Interviewer: The target is 5-hydroxyisourate hydrolase from Mergibacter septicus: MPHLSTHILDLNLGKPAVNVKVELYQQQHDQGWLQLDQQLTNGEGRINRFNLSVPASLKSTLTHCYKLRFYSGEYYSPQFSFYPYIDILFQLDPTQSDYHIPLTLSPFGYSTYRGC

The starting binder is an antibody Fv, numbered sequentially along each chain: VH: DVQLQESGPSLVKPSQTLSLTCSVTGDSDDIIAISWIRKFPGNRLEYMGFVYDGDMHYYNPSLKSRISITRDTSKNQYYLDLNSVTTEDTATYYCANLAFDYWGQGTLVTVSA VL: DIVLTQSPATLSVTPGNSVSLSCRASQSVGGYLHWYQQKSHESPRLLIKYSEYTASGIPSRFSGSGSGTDFTLSINSVETEDFGMYFCQQTVGPTYTFGGGTKLEIK

Backbone model:
């Protein structure tokens, strides 16, 4: 079972982005999305491990495509920011054990990449 | 208090790599990431990028693959490498924290044959 | 990139008078605009963050205003220590940009 984590940096504050809601979804063969997990980033701006568990009866309906939804708009509120939320789609290779998806966050922009 | 100090060569030849160090001293609990900024002759300031964690960084697209910003947490030092420099890279180089309320004194680097 | 245009390029003032410095953005930056002072032979110093909030330790004669594309730094009753360069910066990110600066000099 792969280990999936994230880390969010608030560039304007120069600090980790704390209490950011992040949802994890897995794509279904019919193009729908099954929500697997929802967490808030901790005091270090991290979610150290998402729950990727699904009922065995649903596994055959799912693909290897996943989505993280970062609620950046709520995080910035009441200050204006450009993105109400940020969706990052990615594919997991079932032969790999660790995935880290960091996010650098600014009001009108963001950067992400596959971390080590 | 917190102090940031840039160090490195003041003269670099064209086509070489410019390498600078930012040393963070004092009560540095607030310093979790370092940005590099440069000021060209004529007072134009350019944001170069930052490093936070070993994996988390940002580079100004204008510098593309020429720039690398890294850190050594055991030494509380941050590094700027700028490859393939030209005379247009002559500037005063500053390090600062991400909130920009702590700056180094700056170091002038001249790129000249 | 978002271009910040500062005007005037040079502002001459007699100490005791008040001045306003302008920063105009090529597109809206909301309230994510900051002001810095840089005196000769010194590093930049943060004056105003988020358009209107005075940074720690900055005298109350400095104030900022504006939103969107038009921003103003005001210095009430300029003192001799205030002469130098002033820069605006946008942080709507991730690539931050600075204005070209306004030089404040004694008249």
């Amino acid at each position: 079972m792969p280990h999936l984590s994230t880390h969010i940096l608030d560039l304007n504050l120069g600090k980790p982005a704390v209490n950011v809601k992040v949802e994890l979804y897995q794509q279904q063969h019919d193009q729908g999305w099954l929500q697997l997990d929802q967490q808030l980033t901790n005091g270090e701006g991290r979610i150290n491990r998402f729950n990727l568990s699904v009922p065995a009866s649903l596994k055959s309906t799912l693909t290897h495509c996943y989505k993280l939804r970062f609620y950046s708009g709520e995080y910035y509120s009441p200050q204006f920011s450009f993105y109400p939320y940020i969706d990052i789609l990615f594919q997991l290779d079932p032969t790999q054990s660790d995935y880290h998806i960091p996010l650098t966050l600014s009001p009108f922009g963001y950067s992400t990449y596959r971390g080590c | 208090d917190v102090q940031l100090q840039e160090s490195g060569p003041s003269l670099v030849k064209p086509s070489q790599t410019l390498s600078l160090t930012c040393s963070v001293t004092g009560d540095s609990d607030d310093i979790i990431a370092i940005s590099w900024i440069r000021k060209f002759p004529g007072n134009r300031l350019e944001y170069m990028g930052f490093v936070y964690d070993g994996d988390m960084h940002y580079y100004n697209p204008s510098l593309k693959s020429r720039i690398s910003i890294t850190r050594d947490t055991s030494k509380n030092q941050y590094y700027l490498d700028l490859n393939s420099v030209t005379t247009e890279d002559t500037a005063t180089y500053y390090c600062a924290n991400l909130a920009f309320d702590y700056w180094g004194q700056g170091t002038l680097v001249t790129v000249s044959a | 990139d978002i271009v910040l245009t500062q005007s005037p390029a040079t502002l001459s003032v007699t100490p005791g008078n008040s001045v306003s410095l302008s920063c105009r953005a090529s597109q809206s930056v909301g309230g994510y605009l900051h002001w810095y002072q840089q005196k000769s032979h010194e590093s930049p110093r943060l004056l105003i963050k988020y358009s209107e909030y005075t940074a720690s330790g900055i005298p109350s004669r400095f104030s900022g205003s504006g939103s969107g594309t038009d921003f103003t730094l005001s210095i009430n009753s300029v003192e001799t220590e205030d002469f130098g360069m002033y820069f605006c910066q946008q942080t709507v990110g991730p690539t931050y940009t600075f204005g070209g600066g306004t030089k404040l000099e004694i008249k």

How does it sit?

Designer: Every structure and binding outcome here is a prediction, with no measurement behind it. Heavy-chain CDR-H2 covers a strand surface of the target: Phe50, Tyr52 and Met56 gather around target Leu9, and Asp53 forms a salt bridge with target Arg46. The light chain meets the loops carrying target Asn12 and Phe108. This is our first template, the best design so far, on which each candidate is built and judged.

Interviewer: Does heavy-chain Phe50→Tyr cost us anything in binding?

Designer: Yes, predicted binding falls. Phe50 rests against target Leu9, Leu11 and Thr104, and with tyrosine no reliable pose emerges. The added hydroxyl may be hard to bury in this largely nonpolar patch.

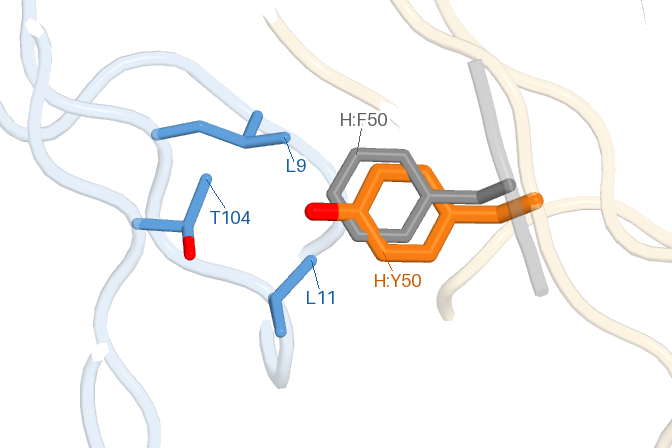
Heavy-chain Phe50→Tyr beside target Leu9, Leu11 and Thr104, with the old side chain gray, the new one orange and the target blue. Only one of the repeated predictions is pictured each time, with dashes for its possible hydrogen bonds; some don't hold up in repeat predictions, and the text doesn't count them.

Interviewer: What would you anticipate from heavy-chain Asp53→Glu + Asp55→Glu + Ala99→Ser?

Designer: Essentially no predicted change. The salt bridge to target Arg46 passes from position 53 to Glu55, which also hydrogen-bonds to target His7 and His100. Heavy-chain Met56 loses its backbone bond to target Tyr113, and Ser99 in CDR-H3 only grazes the target. Gains and losses may cancel, and the template stays.

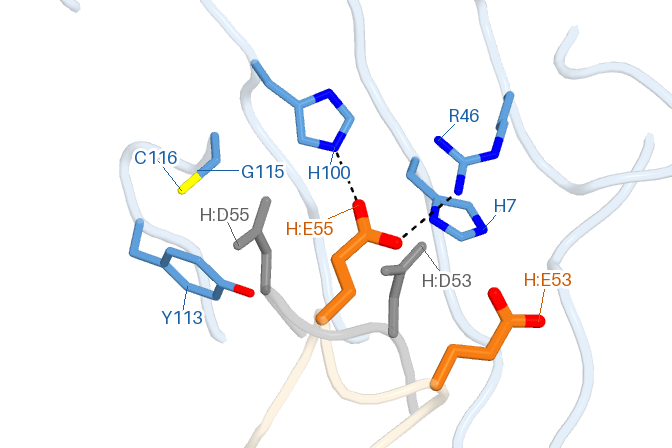
Heavy-chain Asp53→Glu + Asp55→Glu near target His7, Arg46, His100 and Tyr113.

Interviewer: What happens with light-chain Ser28→Arg + Val92→Leu + Tyr96→Asn?

Designer: Modelled binding goes down, and the placement becomes uncertain. Val92 in CDR-L3 lies against target Phe108 and pairs its backbone with that loop, while the other two positions make only glancing contact. Leucine might disturb the pairing, but the three effects cannot be separated.

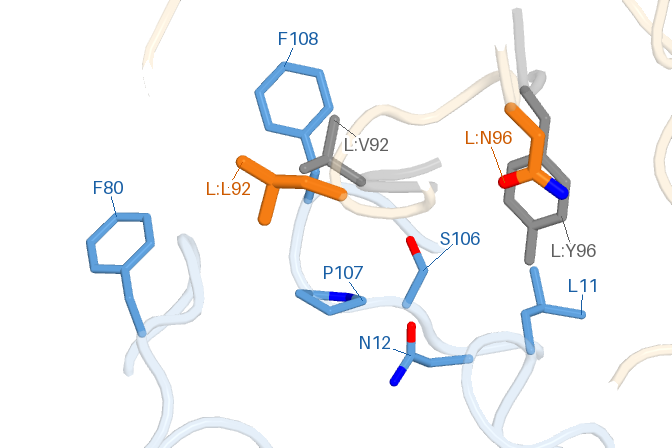
Light-chain Val92→Leu + Tyr96→Asn near target Leu11, Asn12 and Phe108.

Interviewer: Does heavy-chain Leu98→Ala + light-chain Val29→Tyr + Gly93→Ile bind more tightly than the template?

Designer: No, less tightly by prediction, with no dependable pose. Leu98 in CDR-H3 covers target Leu9 and Gly14, which alanine would struggle to reach. The light-chain substitutions add bulk near target Phe108, so lost packing and crowding are both possible.

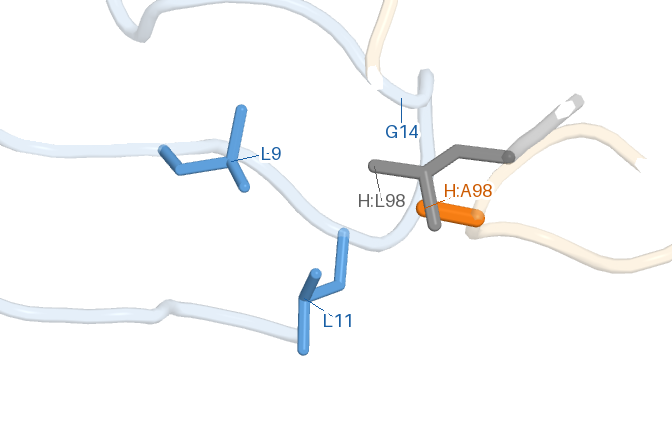
Heavy-chain Leu98→Ala beside target Leu9, Leu11 and Gly14.

Interviewer: Is there a cost to heavy-chain Phe50→Leu?

Designer: Yes, binding is predicted to weaken, and the complex is no longer confidently placed. Leucine is nonpolar too, so greasiness alone seems insufficient. Together with the tyrosine result, this suggests that target Leu9, Leu11 and Thr104 suit a flat ring without a polar tip.

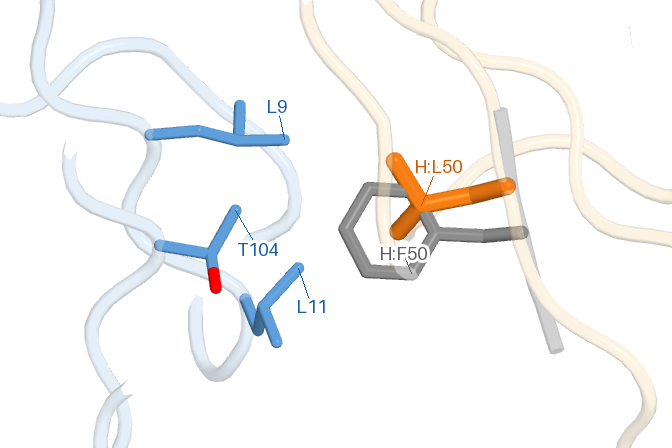
Heavy-chain Phe50→Leu beside target Leu9, Leu11 and Thr104.

Interviewer: What would you expect from heavy-chain Ile32→Leu + light-chain Val92→Ala + Gly93→His?

Designer: A predicted improvement. Leu32 in CDR-H1 keeps the contact with target Pro16. Ala92 retains the backbone bond to target Phe108, though not to Gly109, and His93 leans on Phe108 where glycine hardly reached. Light-chain Tyr32 joins that packing, and light-chain Tyr96 gains a hydrogen bond to the target's Leu11 backbone. Enclosing Phe108 plausibly helps, though no single substitution can take credit. All three enter the template.

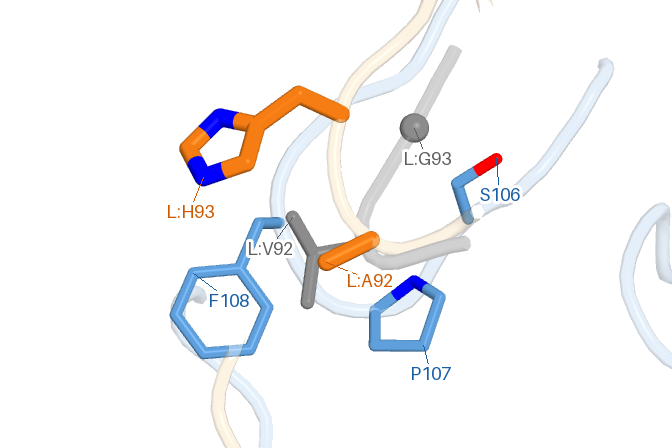
Light-chain Val92→Ala + Gly93→His beside target Ser106, Pro107 and Phe108.

Interviewer: Where does binding go with heavy-chain His57→Tyr + Leu98→His + light-chain Tyr32→Asn?

Designer: Sharply down in the prediction, with no trustworthy pose. Three working contacts change together: His57 on target Tyr113, Leu98 on target Leu9, Leu11 and Gly14, and Tyr32 of CDR-L1 on target Pro107 and Phe108, with a hydrogen bond to the Phe80 backbone. Putting polar groups against nonpolar surfaces may explain it.

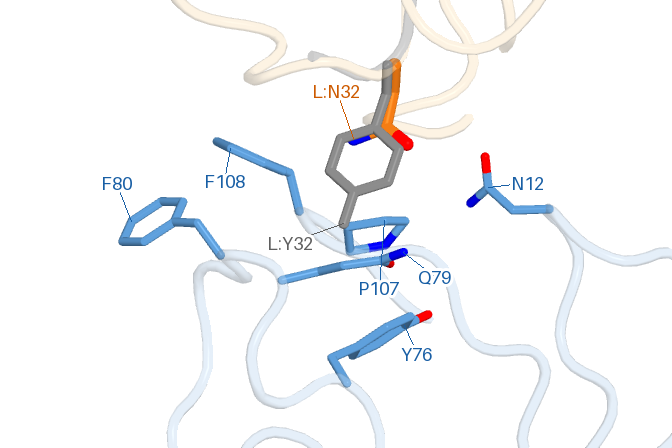
Light-chain Tyr32→Asn, overlaid on the template's pose, near target Phe80, Pro107 and Phe108.

Interviewer: Does light-chain Ala92→Asn tighten binding?

Designer: No, it is predicted to bind far less tightly, and no convincing pose remains. Alanine nestles against target Phe108 while its backbone bonds to that residue. A larger, polar amide probably fits poorly so close to the ring.

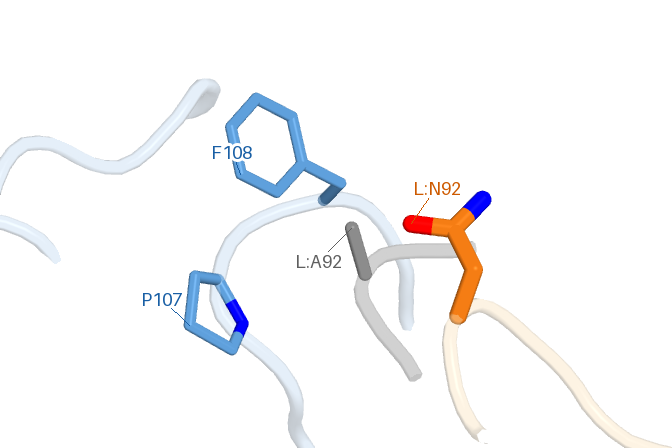
Light-chain Ala92→Asn beside target Pro107 and Phe108.

Interviewer: Do we give anything up with heavy-chain Tyr52→Trp + light-chain Ser28→Lys + Ala92→Ser?

Designer: Yes, a great deal of predicted binding, along with any clear placement. Tyr52 lies on target His7 and Leu9, where tryptophan may be too bulky. Serine brings a hydroxyl toward target Phe108, which position 28 only brushes. Any of the three could contribute.

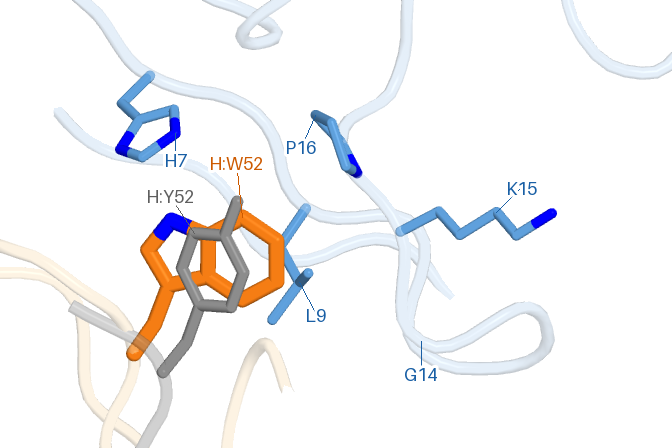
Heavy-chain Tyr52→Trp near target His7, Leu9 and Pro16.

Interviewer: What outcome would you anticipate for heavy-chain Tyr58→Leu?

Designer: A computed improvement, and it joins the template. This CDR-H2 residue is peripheral: tyrosine skims target Ser111, and leucine skims target Leu11. Light-chain Tyr32 gains packing on target Gln79, while heavy-chain Phe50 and His57 lose theirs on target Thr104 and Tyr113. These contacts don't clearly explain the gain.

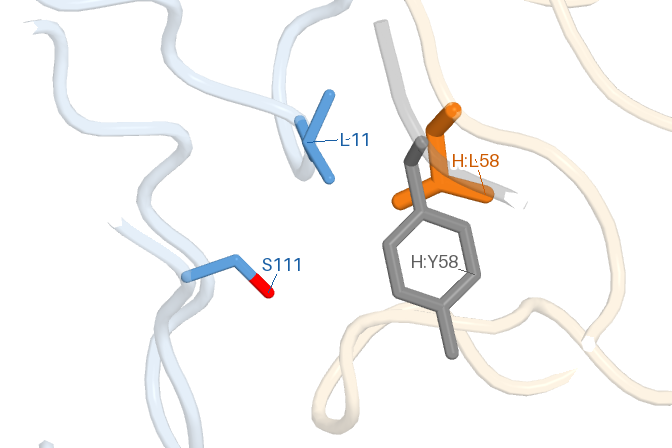
Heavy-chain Tyr58→Leu near target Leu11 and Ser111.

Interviewer: What happens with heavy-chain Ala99→Pro?

Designer: Predicted binding goes up. Alanine scarcely reaches target Leu13, whereas proline presses against it and may also stiffen CDR-H3. Heavy-chain Asp30 gains a salt bridge with target Lys15, and Phe50 recovers target Thr104, although heavy-chain Leu32 and Leu98 give up packing. Proline is carried forward.

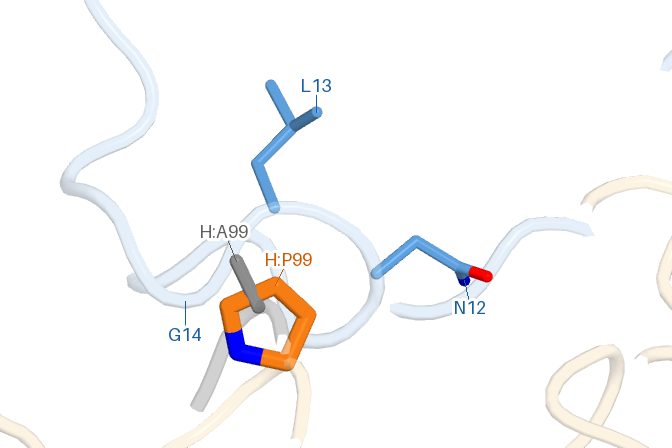
Heavy-chain Ala99→Pro beside target Asn12, Leu13 and Gly14.

Interviewer: Does light-chain Ala92→Tyr bind more tightly than this template?

Designer: No, far less tightly in the model. Tyrosine still touches target Phe108, but the backbone bond disappears. Light-chain Tyr32 also loses its bond to target Phe80, and heavy-chain Pro99 leaves target Leu13. The large ring seems to push the partners out of register.

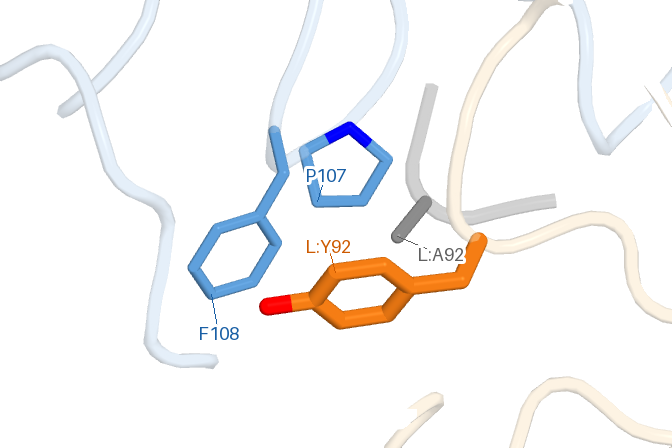
Light-chain Ala92→Tyr beside target Pro107 and Phe108.

Interviewer: Does heavy-chain Phe50→Ala + Gly54→Tyr + Met56→Leu cost anything?

Designer: Yes, predicted binding declines and the pose shifts. Ala50 has no stable contact, and Leu56 only skims a surface where methionine covered target His7, Ile8, Leu9, Pro102 and Thr104. Tyr54 finds target His7, but the salt bridges to target Lys15 and Arg46 break. New edge contacts apparently cannot replace the central packing.

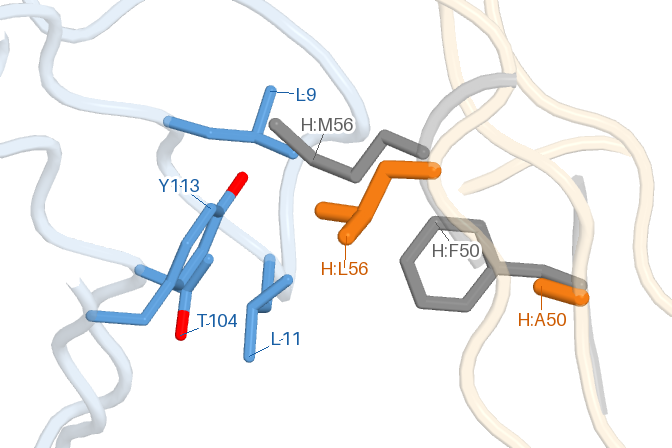
Heavy-chain Phe50→Ala + Met56→Leu, with the earlier binder overlaid on the new pose, near target Leu9, Leu11, Thr104 and Tyr113.

Interviewer: What would you expect of light-chain Thr91→Ser + His93→Asp + Pro94→Leu?

Designer: About the same predicted binding, so the template stands. Ser91 preserves both hydrogen bonds to target Asn12. Asp93 largely lets go of target Phe108, while Leu94 keeps target Gly109 and Tyr110 and trades Ser106 for Ser111. Heavy-chain His57 loses target Tyr113. This end of CDR-L3 looks adaptable, unless the effects offset one another.

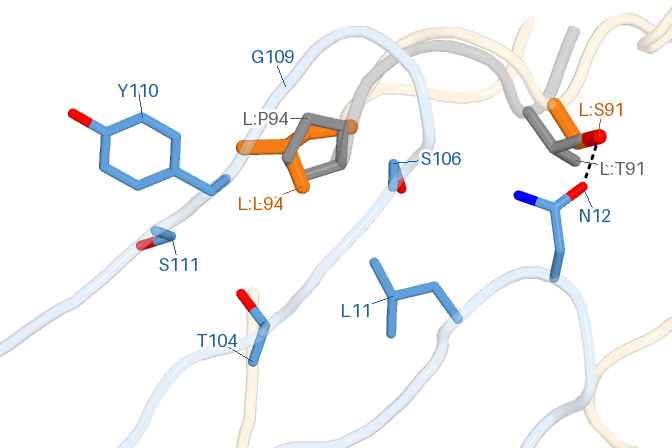
Light-chain Thr91→Ser + Pro94→Leu near target Asn12, Gly109, Tyr110 and Ser111.

Interviewer: What becomes of binding with light-chain Tyr96→Trp?

Designer: It is predicted to drop. Tyrosine hydrogen-bonds to the backbone of target Leu11, whereas tryptophan only rests against that residue, and light-chain Pro94 loses target Tyr110. Extra nonpolar contact seems a poor exchange for a well-placed hydroxyl.

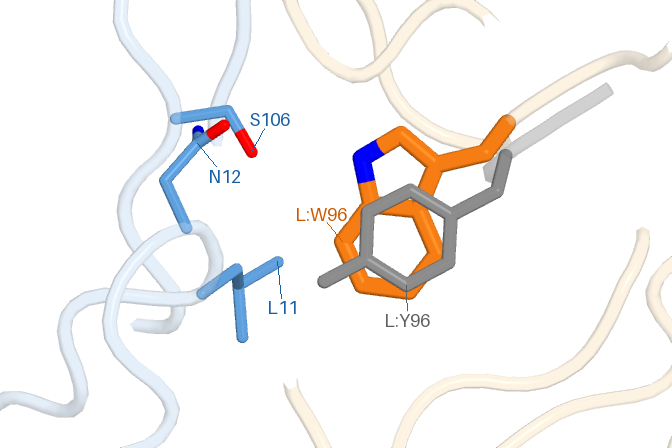
Light-chain Tyr96→Trp near target Leu11, Asn12 and Ser106.

Interviewer: Does light-chain Ser51→Ala bind more tightly?

Designer: No, about as tightly by prediction. Neither residue at this CDR-L2 position makes lasting contact with the target, so the hydroxyl probably matters little. The template keeps serine.

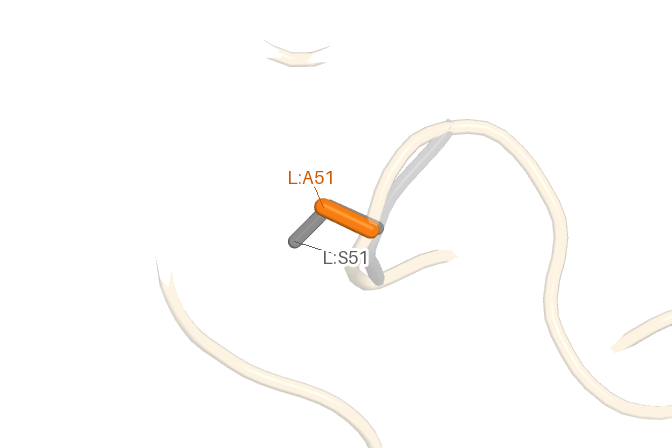
Light-chain Ser51→Ala, with no target residue close enough to draw.

Interviewer: Does light-chain Thr91→Ser alone cost anything?

Designer: No, predicted binding holds. Both hydrogen bonds to target Asn12 survive, suggesting that threonine's methyl group is dispensable. The template is unchanged.

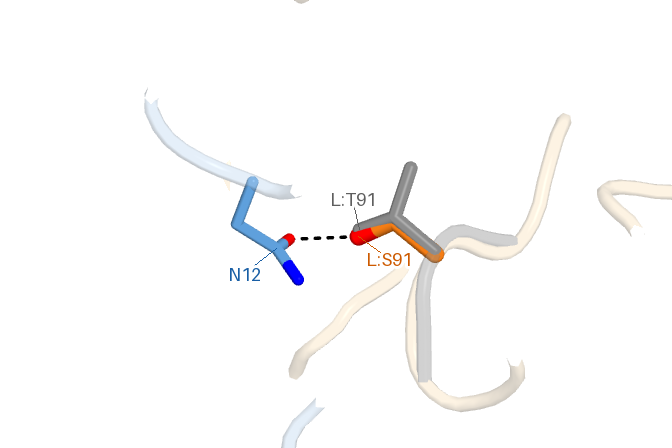
Light-chain Thr91→Ser beside target Asn12.

Interviewer: Which design comes out best overall?

Designer: The one with heavy-chain Ile32→Leu + Tyr58→Leu + Ala99→Pro and light-chain Val92→Ala + Gly93→His. It is predicted to bind far better than the start, although its modelled interface is only moderately certain.

Its sequence is: VH: DVQLQESGPSLVKPSQTLSLTCSVTGDSDDILAISWIRKFPGNRLEYMGFVYDGDMHLYNPSLKSRISITRDTSKNQYYLDLNSVTTEDTATYYCANLPFDYWGQGTLVTVSA VL: DIVLTQSPATLSVTPGNSVSLSCRASQSVGGYLHWYQQKSHESPRLLIKYSEYTASGIPSRFSGSGSGTDFTLSINSVETEDFGMYFCQQTAHPTYTFGGGTKLEIK

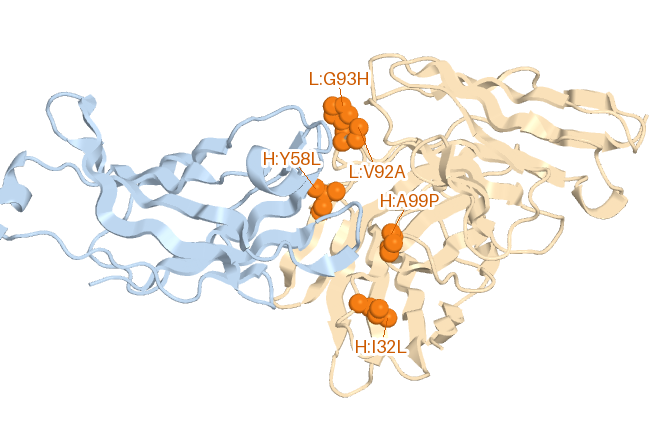
The whole final complex, with the target pale blue, the binder pale orange and side chains that differ from the start as orange spheres.

Interviewer: What does this target want from a binder?

Designer: On the heavy chain, the predictions favor phenylalanine at 50 over target Leu9, Leu11 and Thr104, flanked by Tyr52 and Met56. They also favor proline at 99 against target Leu13, and leucine over tyrosine at 58. Asp30 and Asp53 supply acidic partners for target Lys15 and Arg46.

On the light chain, they favor a small nonpolar residue at 92 that keeps its backbone bond to target Phe108, with Tyr32 alongside and more latitude at 93 and 94. Threonine or serine at 91 serves target Asn12, and tyrosine at 96 reaches the target's Leu11 backbone. They argue against tyrosine or leucine at heavy-chain 50, polar or bulky side chains at light-chain 92, and trading the hydrogen bond at light-chain 96 for a larger ring.